Substitutions in a minibinder and their predicted effects

The target is a glutamate synthase alpha subunit C-terminal domain-containing protein.

Target sequence: MKEAIINADRAHYRLLNEMVHRALAEGAKRIILENVAGQRYIGDGLKGEDIEIVIRGTPGNDLAAFMDGPRIVVEGNAQDGVGNTMNRGEVIIYGDAGDILGYSMRGGRIFVRGNVGYRVGIHMKAYKDLFPVVIAGGGAKDFLGEYMAGGLLVVLGLDKGNDELVGDFVGTGMHGGSIFIRGEVDGGTLGKEVKIARPDEDDMTLLHRYLSDFCRYFDVNLEEILREPFLKLYPYTHRPYGRLYAY

Starting binder: MKPVEEMDIDEAIEEQAELFSKLFNEGKLTDEELDILRQLLNRRAELDPDFAELLEYIGFDPLFEDN

The predicted pose of the binder on its target:
Amino acid sequence: MKEAIINADRAHYRLLNEMVHRALAEGAKRIILENVAGQRYIGDGLKGEDIEIVIRGTPGNDLAAFMDGPRIVVEGNAQDGVGNTMNRGEVIIYGDAGDILGYSMRGGRIFVRGNVGYRVGIHMKAYKDLFPVVIAGGGAKDFLGEYMAGGLLVVLGLDKGNDELVGDFVGTGMHGGSIFIRGEVDGGTLGKEVKIARPDEDDMTLLHRYLSDFCRYFDVNLEEILREPFLKLYPYTHRPYGRLYAY
Amino acid sequence: MKPVEEMDIDEAIEEQAELFSKLFNEGKLTDEELDILRQLLNRRAELDPDFAELLEYIGFDPLFEDN
């Protein structure tokens, strides 16, 4: 596997992304970005499988926007808009991430070991044969899964103790997809459009598949995670915002 | 490419993704390509009111300012 190491120290986000594209054009399959400090748009619009970008430091907003195939590993924290409109690939974040993670995501998967911010999973949807997946290891803030139309959104609450797993307004405007929360939620925190149920056998098979990978990436015990019951949140049959939102 | 005003949201997203790939592969967009990108963002905001709100929050303004 050809590997490139790029020093991002004080590089403008345009130069950094250009250097990534150049390394790929020269045949690199694994790119290590060192000293990343807030550069925006890393990996945006990249296509191709068998490509891995490892980020040492903190990428800026819109990491992996429109990404279609590559794998990005962030050893620390990320910021807002991770995976904006992503189609394929993976983003693996060992720290925390910010707001609107997975916005309009159509496929691929985003796994965060830590906490995520506000409006995570907003407008997530399935597209063609794609299926978007977001798993937060910690907790989330208000508006989790807002306007969600498809895909899988999971909050595990690892290391939360008595802290809240999610904020208010969970699933507001939701009209497709599923949200799974490990633990309990106050019914008063849910959006009007949301029902609660226990996961069925198919749900647990689906969860097991993605949680196996999550646990492998983060060295977390899958059996311990599965010992706690999950709640499934899914939409009522009506569509409160009409037919303007297509799947 | 069909006129932006005739695109559905998935078509606009796909065209936007192509321009992003070009921008970071070549380091810049032409003035015409920037204008198309702006039209695509506006089209998405027309088709998705929440995108319009979020665009102001995250914003792609640096792409236009730094070209």

Nothing here is measured in a lab: every structure and outcome is a computer prediction.

What happens when the binder takes Glu18 to Leu and Pro62 to Arg? Glu18, in its first helix, forms a salt bridge with target Lys47, and Pro62, in its fourth, rests against target Tyr13.

Result: This candidate is less likely to bind, by the model, and has no reliable placement on the target. Leucine cannot keep the salt bridge, and arginine may be repelled by target Arg40.

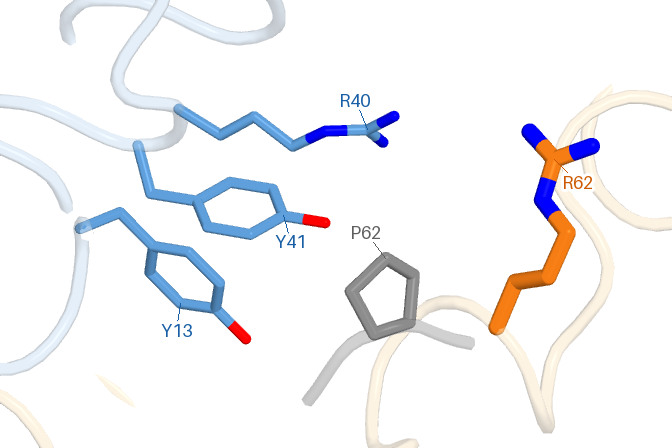
Pro62 to Arg, overlaid on the starting pose near target Tyr13, Arg40 and Tyr41, with the old side chain gray, the new one orange and the target's residues blue. Throughout, dashed lines are the polar contacts of just the one model drawn; some don't hold up in repeat predictions, and the text doesn't count them.

How about Ile13 to Gln with Phe24 to Thr, both in the first helix? Ile13 touches target Phe66 and Thr85, while Phe24 nestles among target Tyr13, Asn17, Tyr41 and Asp44.

Result: The pair is predicted to weaken binding greatly, and the starting design stays. The model finds no convincing arrangement, perhaps because two hydrophobic anchors turn polar at once.

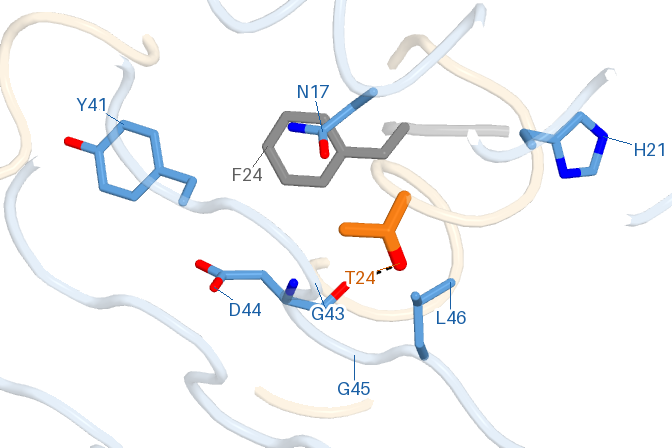
Phe24 to Thr, near target Asn17, His21, Tyr41 and Asp44.

What follows from Glu14 to Asp and Pro62 to Asp? Glu14 hydrogen-bonds to target Tyr127 and pairs with target Lys128; Pro62 meets target Tyr13.

Result: The candidate is expected to be a stronger binder and becomes the current lead. Asp14 keeps the hydrogen bond and switches its salt bridge to target Arg106. Asp62 pairs with target Arg40 and hydrogen-bonds to target Tyr41. Both short acids reach an arginine, so either could account for the gain.

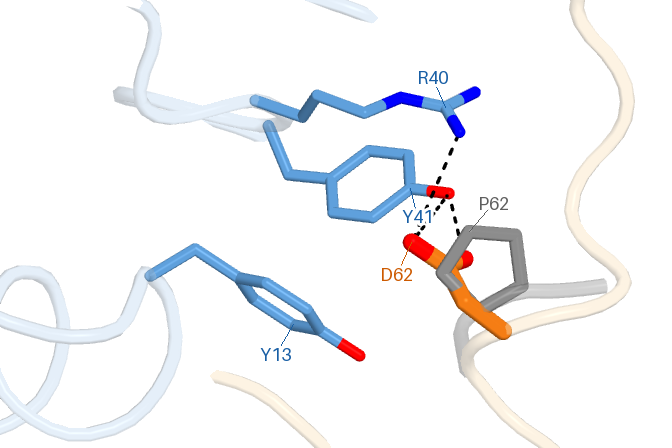
Pro62 to Asp, with target Tyr13, Arg40 and Tyr41.

What do Ile58 to Val and Asp62 to Ser do? Ile58, in a loop, touches target Ile100, and Asp62 engages target Arg40 and Tyr41.

Result: Predicted binding weakens, so neither is kept. Val58 still reaches Ile100 and Ser62 still hydrogen-bonds to Tyr41, but Arg40 loses both its salt bridge and a hydrogen bond to the backbone of binder Gly59. The missing charge is the likely cost.

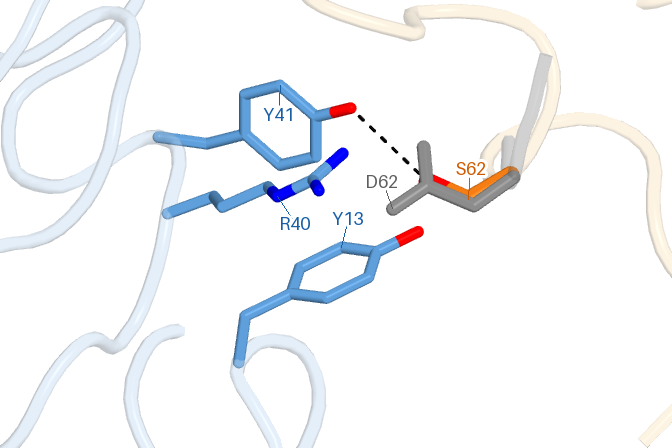
Asp62 to Ser, beside target Tyr13, Arg40 and Tyr41.

In the third helix, what comes of Phe51 to Tyr and Tyr57 to Lys? Phe51 lies against target Tyr103, and Tyr57 against target Ile100.

Result: By the model, this candidate is much more likely to bind, and it takes over as the current lead. Tyr51 keeps the Tyr103 contact and adds a hydrogen bond through the backbone, while Lys57 has no lasting partner. A positive charge may suit nearby target Asp80 and Asp99, but the contacts do not explain so large a gain.

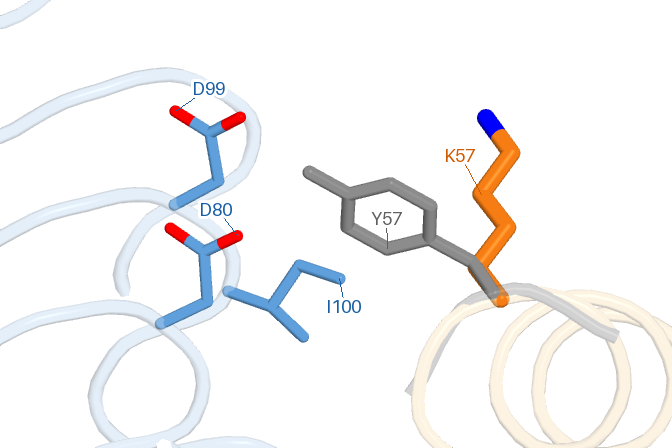
Tyr57 to Lys, near target Asp80, Asp99 and Ile100.

How does the binder respond to Ala17 to Glu and Arg44 to Trp? Ala17, in the first helix, sits against target Phe66, and Arg44, in the second, hydrogen-bonds to target Thr85.

Result: A far weaker binder is expected, and the current lead stands. Glu17 gains bonds to target Asn87 and Arg106 but approaches the like charge of target Asp68. Trp44 trades its hydrogen bond for contact with target Phe66 and Tyr103. Repulsion or crowding could outweigh these new contacts.

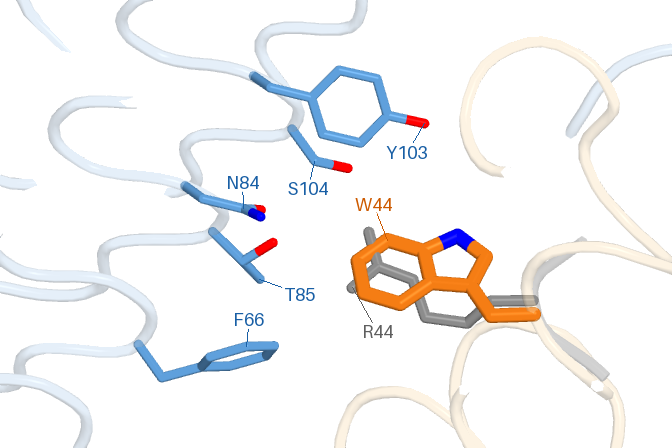
Arg44 to Trp, among target Phe66, Thr85, Tyr103 and Ser104.

And Ala17 to Phe with Ile58 to Thr? Ala17 touches target Phe66, while Ile58 now lies by target Asp80 and bonds through its backbone to target Arg40.

Result: These substitutions are predicted to weaken binding and are dropped. Thr58 keeps the backbone bond. Phe17 spreads across target Phe66, Asp68 and Asn87, while binder Ser21 and Phe24 each lose a contact, hinting that the ring nudges the helix aside.

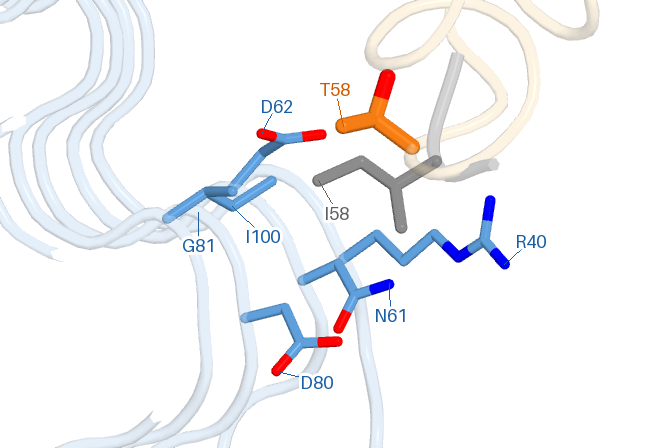
Ile58 to Thr, near target Arg40, Asp62, Asp80 and Ile100.

What is the effect of Gln16 to Met and Asp62 to Leu? Gln16, in the first helix, leans on target Phe66. Binder Asp62 now contacts target Tyr13, Arg14, Arg40 and Tyr41.

Result: The model makes this candidate less likely to bind, so it is set aside. Met16 keeps the Phe66 contact. Leu62 touches Tyr13, Arg40 and Tyr41, but its side chain offers neither a salt bridge nor a hydrogen bond, again suggesting that this site prefers an acid.

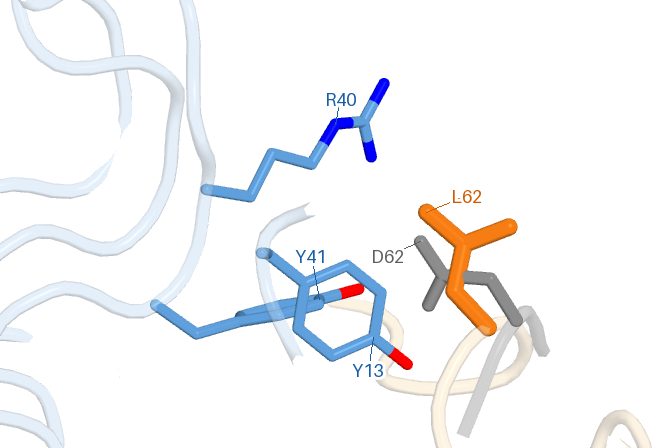
Asp62 to Leu, with target Tyr13, Arg40 and Tyr41.

Where do Asp10 to Tyr and Leu54 to Met take the design? Asp10, in the first helix, pairs with target Arg106 and Lys125 and touches target Tyr127. Leu54, in the third, meets target Tyr103.

Result: The candidate is expected to be a weaker binder, leaving the current lead in place. Met54 adds a contact with target Ile100. Tyr10 lies along Lys125 and Tyr127 but forfeits both salt bridges, probably a poor trade on this positive patch.

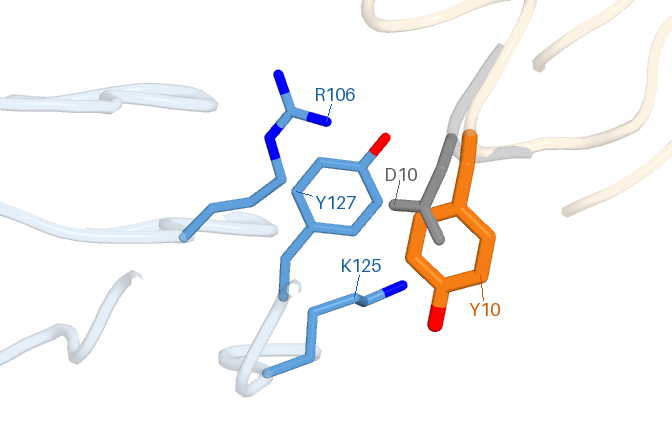
Asp10 to Tyr, facing target Arg106, Lys125 and Tyr127.

What about Val4 to Ile with Gln16 to Met? Val4, in a loop, has no regular contact with the target, and Gln16 touches target Phe66.

Result: Binding is predicted to weaken, and both are discarded. Ile4 stays clear of the target and Met16 stays on Phe66. As with the earlier Met16 candidate, binder Ser21, Phe24 and Asp48 each lose a contact, so methionine may subtly shift the fit.

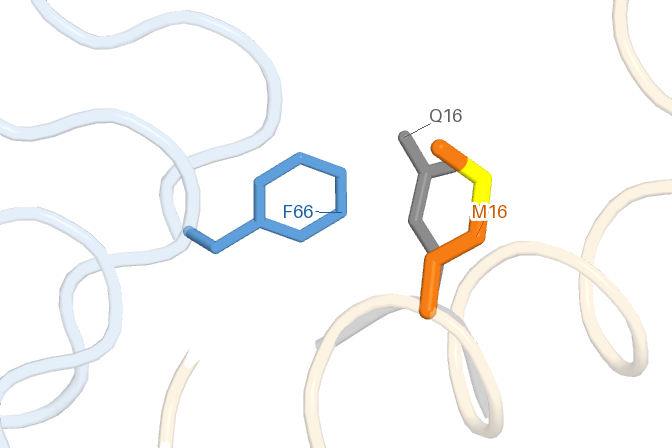
Gln16 to Met, beside target Phe66.

How do Ile9 to Glu and Ile58 to Thr fare together? Ile9, in the first helix, only grazes target Lys125. Ile58 touches target Asp80, and its backbone bonds to target Arg40.

Result: This candidate is more likely to bind, by the model, and is the new current lead. Glu9 forms a salt bridge with Lys125, Thr58 keeps the backbone bond, and binder Leu23 and Gly27 pick up target Arg14. The added charge pair is a plausible cause, though it is not tested alone. Thr58 is evidently tolerable, which casts more suspicion on the earlier Phe17.

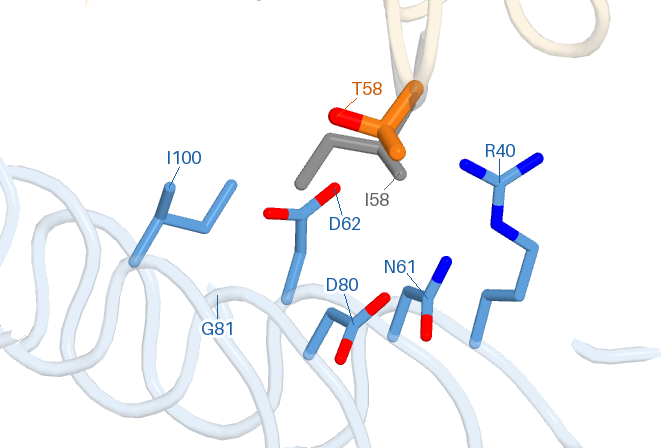
Ile58 to Thr, with target Arg40, Asn61, Asp62 and Asp80.

What happens with Phe24 to Leu and Asp62 to Ala? Phe24 contacts target Tyr13, Asn17, His21, Tyr41 and Asp44, while binder Asp62 holds target Tyr13, Arg40 and Tyr41.

Result: A much weaker binder is expected, and the current lead remains. Leu24 retains only Tyr41 and Asp44, and Ala62 merely brushes Tyr13. Both side chains shrink around the same two target tyrosines, which probably loosens that whole region.

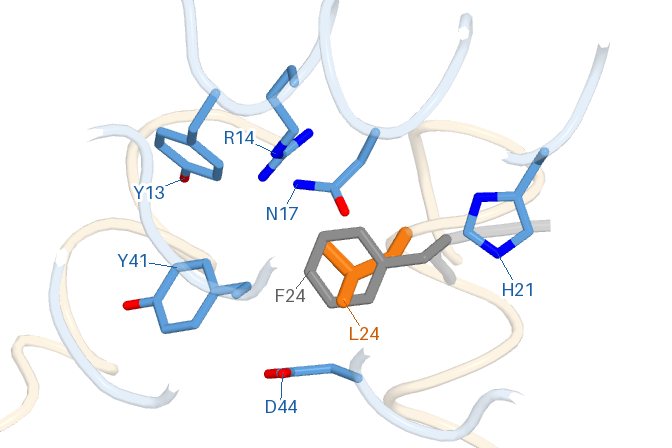
Phe24 to Leu, among target Tyr13, Asn17, His21, Tyr41 and Asp44.

What of Asp10 to Gly and Leu63 to Met? Asp10 pairs with target Arg106 and Lys125. Leu63, in the fourth helix, touches target Tyr13 and Tyr41 and bonds through its backbone to target Arg14.

Result: The pair is predicted to weaken binding and is not carried forward. Gly10 loses both salt bridges and, being flexible, may destabilize its helix. Met63 keeps only Tyr41. Either loss could matter.

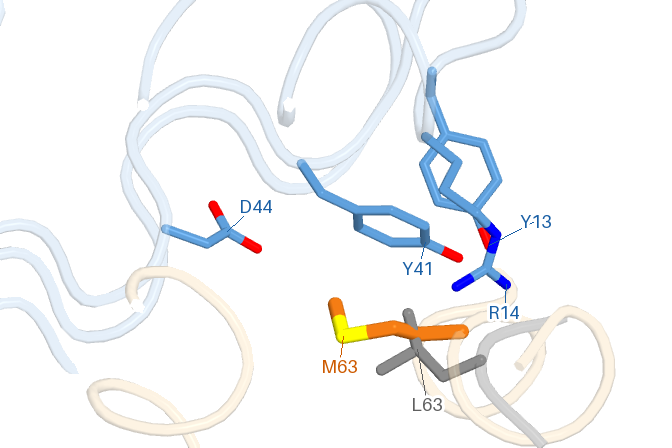
Leu63 to Met, near target Tyr13, Arg14, Tyr41 and Asp44.

How does the model treat Ala17 to Trp and Glu46 to Gln? Ala17 rests on target Phe66, while Glu46, in the second helix, has no steady partner on the target.

Result: It finds the candidate far less likely to bind, so the current lead holds. Gln46 also makes no lasting contact. Trp17 reaches target Lys47, Phe66 and Asp68, but the salt bridge from binder Glu18 to Lys47 disappears. Together with the Glu17 and Phe17 candidates, this suggests there is little room beyond alanine.

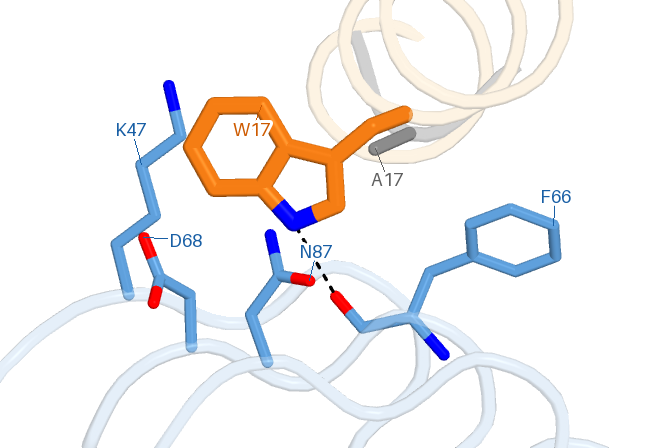
Ala17 to Trp, against target Lys47, Phe66, Asp68 and Asn87.

What do Phe20 to His and Leu54 to Phe bring? Phe20, in the first helix, touches target Asp44 and Phe66, and Leu54 now touches target Ile100 and Tyr103.

Result: They are predicted to strengthen binding, and both enter the current lead. His20 keeps both contacts and adds a hydrogen bond to Asp44, while Phe54 settles on Ile100 alone. A polar ring plausibly suits a site that is part acidic and part aromatic, though Phe54 may share the credit.

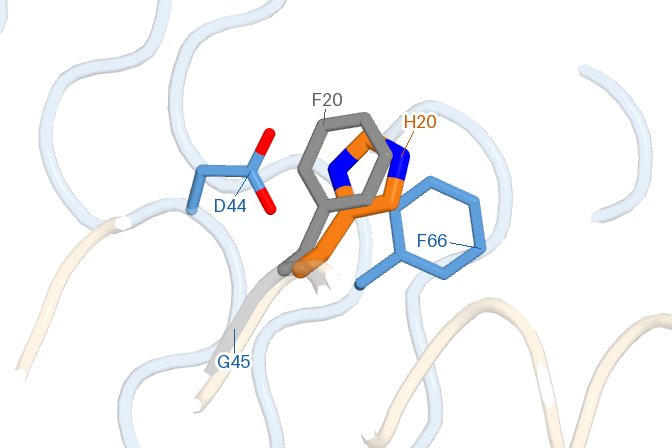
Phe20 to His, with target Asp44, Gly45 and Phe66.

What follows from Ser21 to His and Phe24 to His, both in the first helix? Ser21 hydrogen-bonds to the backbone of target Gly45, and Phe24 sits among target Tyr13, Asn17, Tyr41 and Asp44.

Result: The candidate is about as likely to bind, by the model, and the current lead is retained. Binder His21 keeps the hydrogen bond and touches target Lys47, while His24 shifts to target His21 and Leu46. These contacts may offset the ones Phe24 gives up.

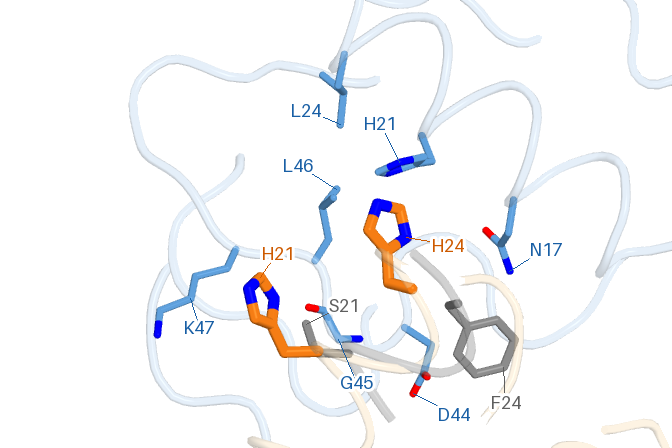
Phe24 to His and Ser21 to His, near target His21, Gly45, Leu46 and Lys47.

The best design overall carries Ile9 to Glu, Glu14 to Asp, Phe20 to His, Phe51 to Tyr, Leu54 to Phe, Tyr57 to Lys, Ile58 to Thr and Pro62 to Asp. Its interface is modelled with confidence, and it is expected to be a far stronger binder than the starting design.

Final binder: MKPVEEMDEDEAIDEQAELHSKLFNEGKLTDEELDILRQLLNRRAELDPDYAEFLEKTGFDDLFEDN

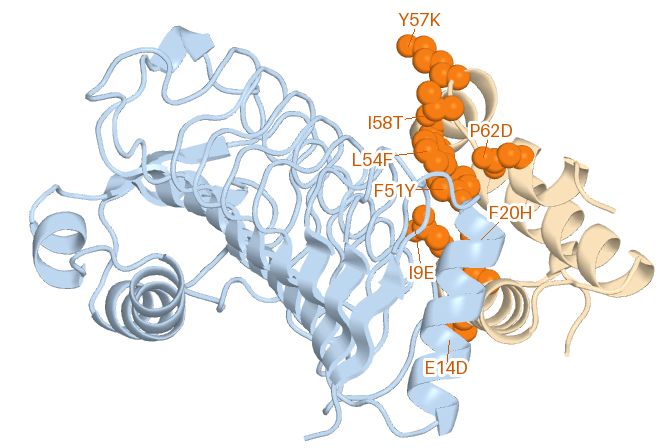
The final complex, with the target pale blue, the binder pale orange and the side chains that differ from the start as orange spheres.

So what does this target want? Every substitution is tested in a pair, so individual roles are inferred. The predictions favor acids at binder positions 9, 10 and 14, facing target Lys125 and Arg106, and at 62, facing target Arg40. Binder Glu18 also pairs with target Lys47, and binder Asp50 and Glu53 with target Arg119.

Around target Phe66, the predictions favor keeping binder Ile13, Gln16 and a small Ala17, with His20 bonding to target Asp44. Binder Phe24 and Leu63 cover target Tyr13 and Tyr41. In the third helix, the favored set is Tyr51 against target Tyr103, Phe54 against target Ile100, and lysine at 57.

The predictions argue against enlarging binder position 17, putting methionine at 16, replacing the ring at 24 with threonine or leucine, and removing the acid at 10 or 62.